# Designing a nanobody against a ubiquitin-like domain

A protein surface that mixes greasy side chains with charged ones poses a problem: a binder must cover the former without stranding the latter away from water. The site considered here, where a helix runs beside a strand, is such a surface. It belongs to a ubiquitin-like domain-containing protein from Chloroflexota. Every structure and binding outcome below is computed, not measured.

Target sequence: MASIKVIIYDPTGSKKTPVELPGDVPMRRLIPALVSKMGLPTNQGANPITYRLDHRSSGKRLSDDESLADAGVQEDDILSLFPEVTAG

Starting nanobody: QVQLVESGGGLVQPGGSLRLSCAASGFTIIAADMGWYRQAPGKQRELVARFPFRGPPEYADSVKGRFTISGDNAKNTVYLQMNSLKPEDTAVYYCNAEDLVKFRTEKEWDYWGQGTQVTVSS

This is the structural model for those sequences.
């Protein structure tokens, strides 16, 4: 399984975490694992929080079915993690 | 702090069954490759069953058809159902978790339980 070294920016942009991620795992699985490892909240009151990753160099939001390899993410790329509060 | 706690081991007669549990805390099991390993006296630790993030469960040839790995995400627990046990299955069984997200500031990305003894004897 090929892995990719990237830098994750937290939702505030102040914490920059170098990580190694599997390149062939879709975002629907990778993002929850990342959120869990970073200790980020999954609820705001009664409302669930979901997260997205934005690929900084391309300006593209990674879709749930995409892997990092599918999106063309390269070594040392920056991925920004953003919360979305979903009302349902 | 990641913690893996195995349970369910014991003494059983040949042909019997046991179900091992590995309760995880400090992470969610969906964020890891979970597996079971065993070590018999005088032998090296060997893979028994692995629950890869992608694809079907993987088993050592010696246990295929007899052992089943499964998970319960709500209980954050992985199981090993062991049927048709043989004396050769006697070992300490260890739960292992390998993080899918590897912080490069860390030196280790896998965790081990303390093990549970399984003894298959007449």
């Amino acid at each position: 399984m090929a892995s990719i070294k990237v830098i994750i920016y937290d939702p505030t942009g102040s914490k920059k975490t170098p990580v190694e991620l599997p390149g062939d795992v879709p975002m629907r699985r990778l993002i929850p694992a990342l959120v869990s490892k970073m200790g980020l909240p999954t609820n705001q009151g009664a409302n669930p929080i979901t997260y997205r990753l934005d690929h900084r160099s391309s300006g593209k939001r990674l879709s749930d079915d995409e892997s990092l390899a599918d999106a063309g993410v390269q070594e040392d790329d920056i991925l920004s993690l953003f919360p979305e509060v979903t009302a349902g | 702090q990641v913690q893996l706690v195995e349970s369910g081991g014991g003494l059983v007669q040949p042909g019997g069954s046991l179900r091992l549990s590995c309760a995880a805390s400090g992470f969610t099991i969906i964020a890891a490759d979970m597996g079971w390993y065993r070590q018999a006296p005088g032998k090296q630790r060997e893979l028994v069953a692995r629950f890869p993030f992608r694809g079907p469960p993987e088993y050592a040839d010696s246990v295929k058809g007899r052992f089943t790995i499964s998970g319960d995400n709500a209980k954050n627990t992985v199981y090993l159902q062991m049927n048709s046990l043989k004396p050769e299955d006697t070992a300490v069984y260890y739960c292992n978790a390998e993080d899918l997200v590897k912080f490069r500031t860390e030196k280790e990305w896998d965790y081990w339980g303390q093990g549970t003894q399984v003894t298959v004897s007449s």

Residues are numbered sequentially along each chain, without an antibody numbering scheme. All substitutions are in the nanobody, whose binding loops are CDR1, CDR2 and CDR3. Each variant is compared with the working design, the best one so far.

## The CDR3 tip and CDR2

In which direction does K102→Y, in CDR3, move binding?

Prediction: Sharply downward. K102 makes a backbone-to-backbone hydrogen bond with target E20, and with tyrosine the complex cannot be modelled reliably. Tyrosine has the same backbone groups, so the likely cause is the side chain, which trades a flexible positive charge for a bulky ring beside an acid.

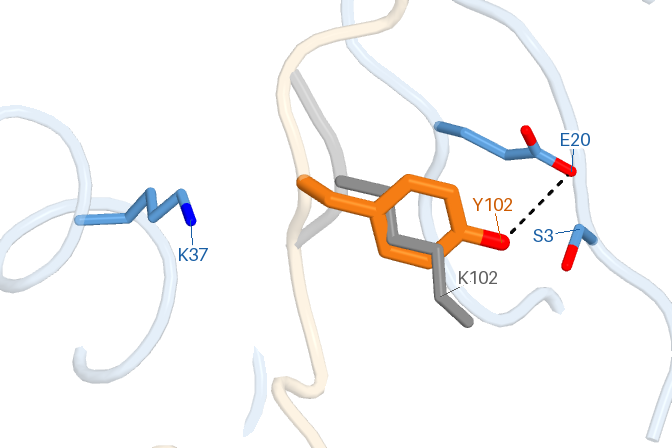
K102→Y near target S3, E20 and K37, with the old side chain in gray, the new one in orange and target residues in blue. In every panel, a dashed line is a polar contact in that particular model; some don't hold up in repeat predictions, and the text doesn't count them.

How does F103→R, next along CDR3, change affinity?

Prediction: It probably lowers it. F103 rests against target T17, V19, K37 and M38, while the arginine variant finds no dependable binding position. A positive charge plausibly suits neither this largely nonpolar patch nor its lysine.

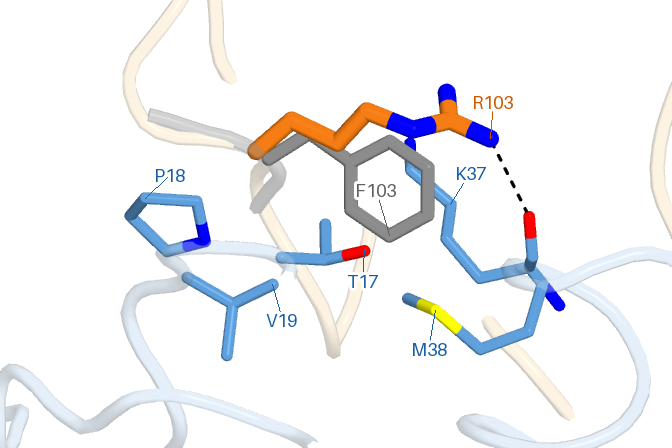
F103→R beside target T17, P18, V19, K37 and M38.

Is binding lost with R54→K in CDR2 plus R104→L and E106→Y in CDR3?

Prediction: Yes, it declines, and the modelled placement becomes uncertain. In the working design, R54 forms a salt bridge with target D24, R104 hydrogen-bonds to the backbone of target V6, P18 and V19, and E106 pairs with target K37. All these polar links are put at risk together, so no single substitution can be blamed.

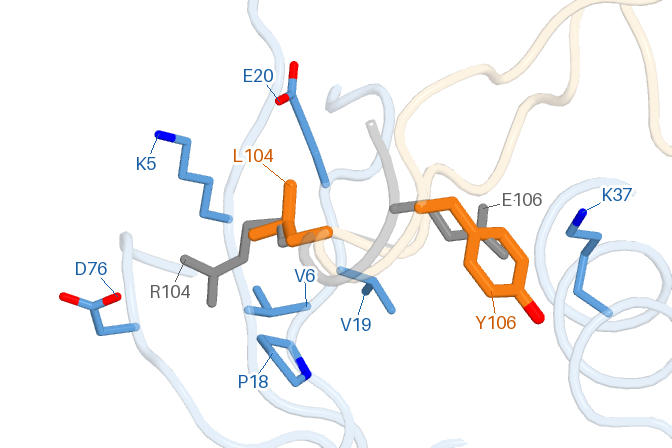
R104→L and E106→Y with target K5, V6, P18, V19 and K37.

Imagine a variant that differs only by P52→L in CDR2. How does its affinity compare?

Prediction: It is higher. Neither proline nor leucine keeps steady contact with the target, but binder D33 gains a salt bridge to target R29. The effect appears indirect, perhaps through a resettling of the loops. P52→L joins the working design.

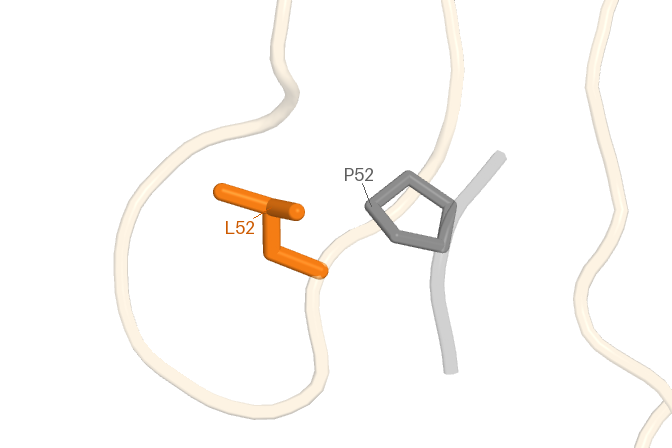
P52→L, with no target residue close enough to be drawn.

## CDR3 across the helix and strand

Does L100→E, in CDR3, help or hurt?

Prediction: It hurts badly. L100 lies against target R29 and A33, and the glutamate variant yields no trustworthy complex. An acid near arginine may look attractive, but this position seems to need a well-fitting nonpolar side chain.

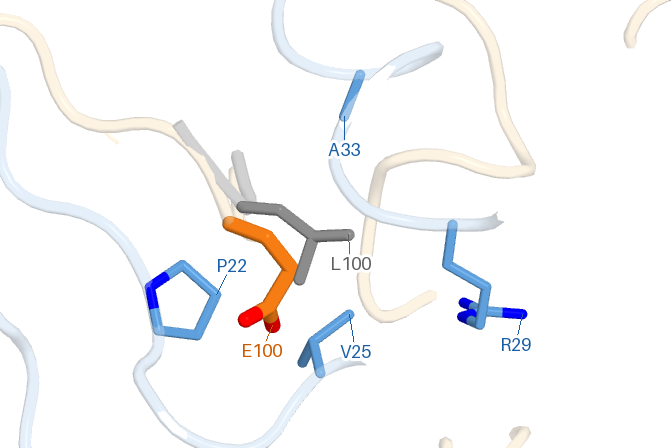
L100→E near target P22, V25, R29 and A33.

Which way does binding move with D99→S, R104→P and D110→A, all in CDR3?

Prediction: Upward. S99 replaces a salt bridge to target K37 with a hydrogen bond, and binder V101 gains a backbone hydrogen bond to that lysine. P104 keeps only the packing on target P18, and position 110 has no lasting contact either way. Binder D33 loses target R29, and binder F103 loses target M38.

Proline may stiffen the loop usefully, but the contacts do not clearly explain the gain, and no substitution is isolated. All three are carried forward.

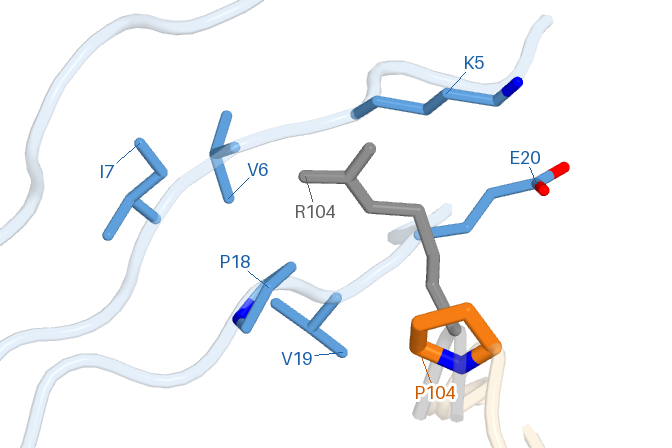
R104→P beside target K5, V6, P18 and V19.

What does L100→W do to affinity?

Prediction: It probably lowers it greatly. Leucine's packing on target R29 and A33 gives way to an unreliable model. Tryptophan is hydrophobic but much larger, so together with the glutamate result this suggests that shape matters as well as polarity.

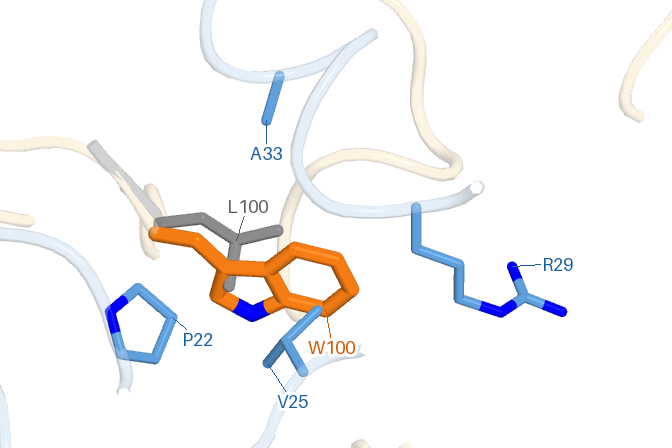
L100→W near target P22, V25, R29 and A33.

Is binding lost with I30→V in CDR1, R54→M in CDR2 and L100→M in CDR3?

Prediction: Yes, it falls steeply. M100 keeps target R29 and A33 and also reaches P22. However, V30 lacks the backbone hydrogen bond that I30 makes to target R29. M54 gives up the contacts R54 has in this design: packing on target P26, a hydrogen bond to the D65 backbone and a salt bridge with D70. These losses may outweigh the added packing, though their shares are unknown.

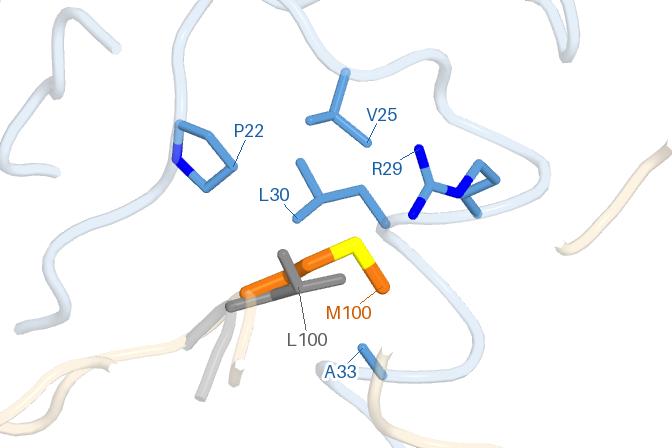
L100→M among target P22, V25, R29, L30 and A33.

Suppose the only difference is F103→H. How does affinity compare?

Prediction: It is much lower. Histidine still touches target K37 but lets go of T17 and V19, and binder S99 loses its hydrogen bond to target K37. As with arginine, a more polar side chain seems a poor replacement for the phenyl ring.

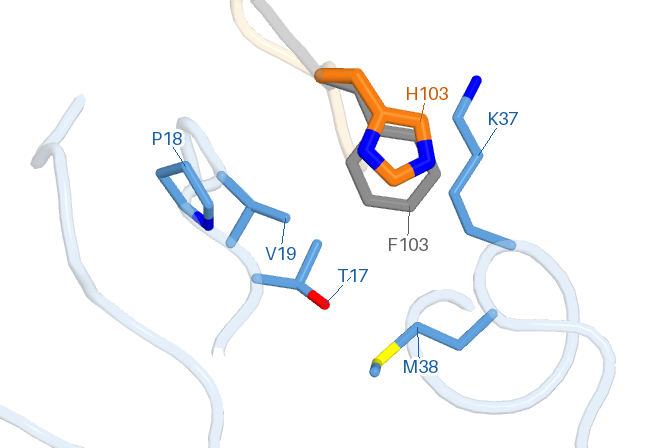
F103→H beside target T17, P18, V19, K37 and M38.

## CDR1 and the CDR3 tip

Does I30→N, in CDR1, help or hurt?

Prediction: It hurts. Position 30 exchanges its backbone hydrogen bond to target R29 for hydrogen bonds to target S36, and the nanobody shifts. Binder A31 gains target S36 and K37, and binder D33 regains target R29. Meanwhile binder A32, F53 and F103 lose their links to target R29, V25 and T17, respectively. The new polar contacts apparently do not repay the displacement.

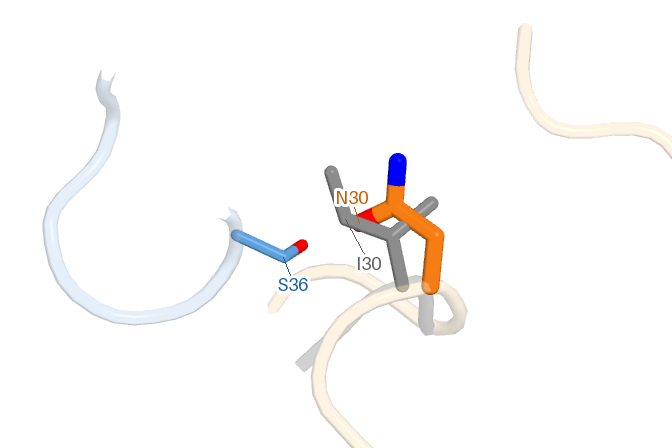
I30→N near target S36, with the old binder laid onto the new pose.

In which direction do A32→I in CDR1, K102→L and P104→N in CDR3 move binding?

Prediction: Strongly downward, with no convincing placement of the nanobody. In the working design, A32 and K102 make backbone hydrogen bonds to target R29 and E20, respectively, and P104 sits on target P18. Removing the charge at 102 echoes the tyrosine variant, but either other substitution could also be responsible.

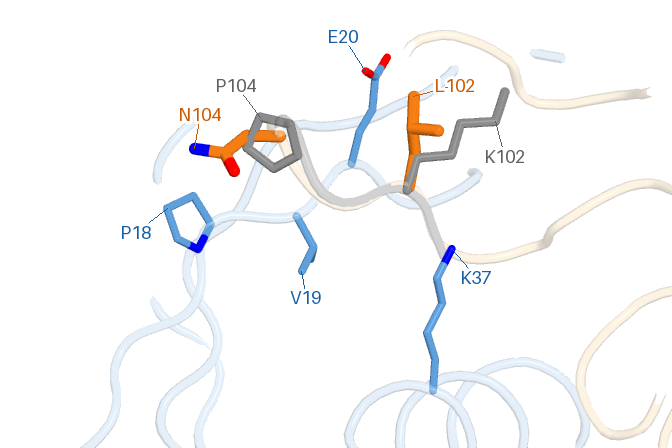
K102→L and P104→N near target P18, V19, E20 and K37.

How does affinity change with T28→S in CDR1 plus S99→P and P104→A in CDR3?

Prediction: It probably drops. S28 loses threonine's faint touch on target S36. P99 cannot donate a hydrogen bond to target K37 or accept one through its side chain, and binder V101 also loses its bond there. A104 adds a backbone hydrogen bond to target P18, and binder F103 regains target M38. A looser hold on target K37 is one possible explanation, but the effects cannot be separated.

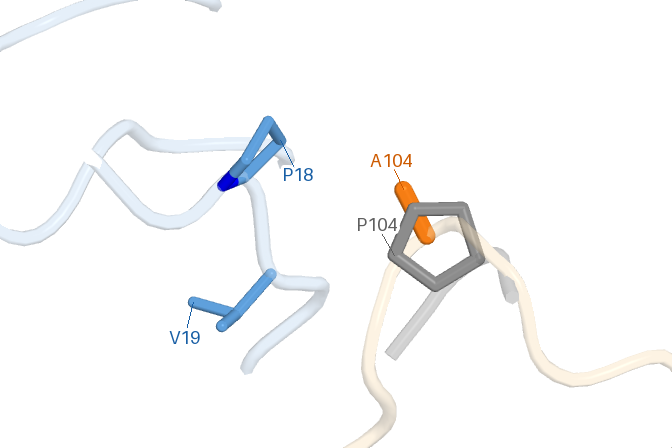
P104→A beside target P18 and V19.

Is binding lost with T28→E, in CDR1?

Prediction: No, it is gained, and by a wide margin. Threonine only grazes target S36, whereas the longer glutamate hydrogen-bonds to it. Binder D33 recovers its salt bridge with target R29, binder F53 reaches target D24, and binder W109 reaches target S3, although binder S99 loses its bond to target K37. The added reach seems to seat the whole interface better. T28→E enters the working design.

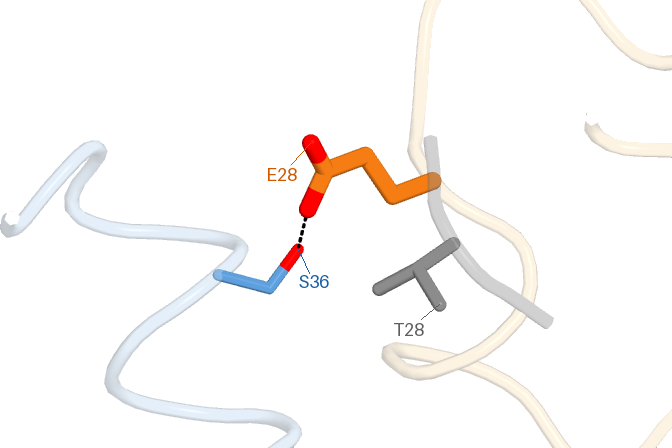
T28→E beside target S36.

## Around target K37 and E20

Imagine changing only V101→I, in CDR3. How does affinity compare?

Prediction: It is far lower. Valine nestles among target V19, L21, A33, L34 and K37. Isoleucine keeps these except V19, and binder S99 regains target K37. But binder W109 leaves target L21 and P22, and binder F53 leaves target D24. The pocket appears so snug that one extra carbon disturbs packing elsewhere.

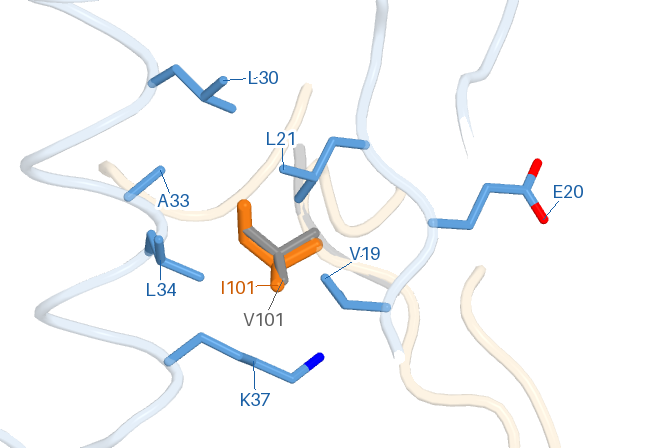
V101→I among target V19, L21, A33, L34 and K37.

Does E106→W, in CDR3, help or hurt?

Prediction: It hurts severely. E106 forms a salt bridge with target K37, which tryptophan cannot do, and no reliable complex emerges. Both the missing charge and the added bulk may contribute.

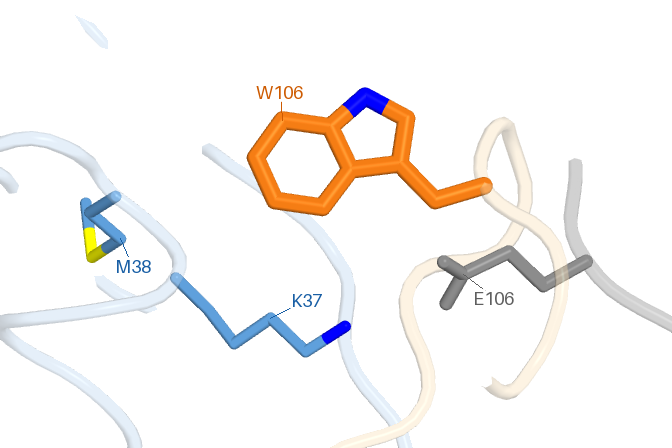
E106→W near target K37 and M38.

Which way does I29→K, in CDR1, move binding?

Prediction: Steeply downward. Isoleucine brushes target R29, while lysine brushes target S36 and K37. Binder F53 gains target P32 and A33, but binder E28 loses target S36, and binder I30 loses target R29 and P32. I29 may support the loop's shape, and a lysine could also be repelled by this positively charged helix.

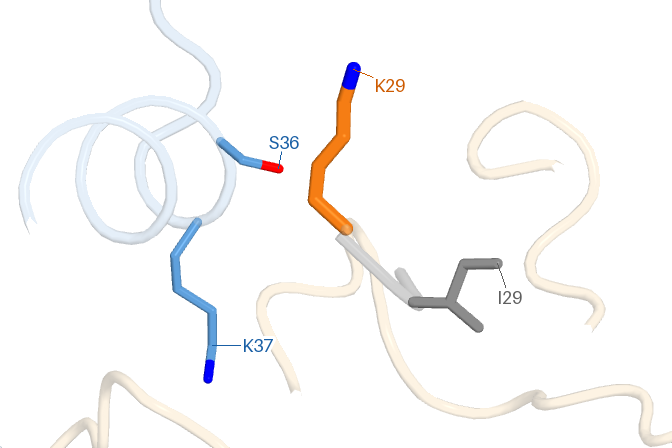
I29→K near target S36 and K37, with the old binder laid onto the new pose.

How does K102→R change affinity?

Prediction: It probably leaves it about unchanged. Arginine keeps the backbone hydrogen bond with target E20 and adds packing and a salt bridge there, without a net benefit. Set beside tyrosine, this suggests that a long, positive side chain suits the position. The working design retains lysine.

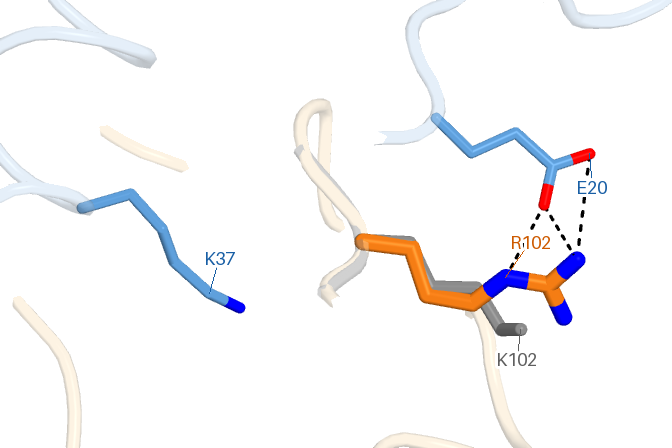
K102→R near target E20 and K37.

## What the target asks of a binder

The best design carries T28→E, P52→L, D99→S, R104→P and D110→A. It is predicted to bind far better than the starting nanobody, with a confidently modelled interface.

Final nanobody: QVQLVESGGGLVQPGGSLRLSCAASGFEIIAADMGWYRQAPGKQRELVARFLFRGPPEYADSVKGRFTISGDNAKNTVYLQMNSLKPEDTAVYYCNAESLVKFPTEKEWAYWGQGTQVTVSS

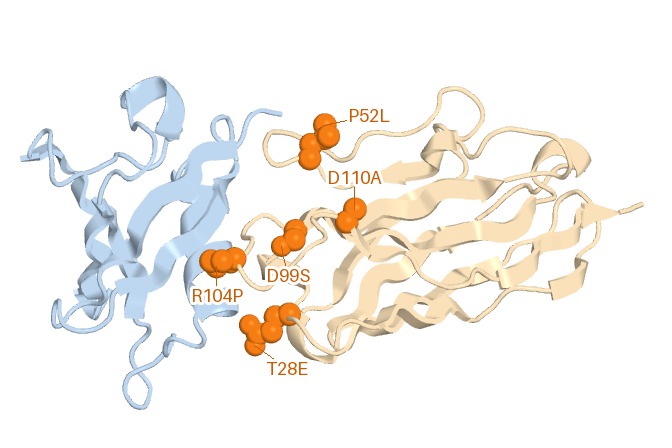
The final complex, with the target in pale blue, the nanobody in pale orange and side chains that differ from the start as orange spheres.

The predictions favor a closely fitted nonpolar core in CDR3: leucine at 100 against target R29 and A33, valine at 101 between helix and strand, and phenylalanine at 103 over target T17, V19 and K37. Binder F53, P104 and W109 extend this packing in the final model.

Around that core, they favor glutamate at 28 to reach target S36, an acid at 106 for target K37, and lysine or arginine at 102 beside target E20. Binder I30, A32 and D33 hold target R29 through backbone hydrogen bonds and a salt bridge, and leucine at 52 seems to help indirectly.

The predictions disfavor extra bulk at 100 or 101, the charged or polar side chains tried at 100 and 103, aromatic rings at 102 or 106, and polar replacements for binder I29 or I30. A new contact is worth little if it displaces those already in place.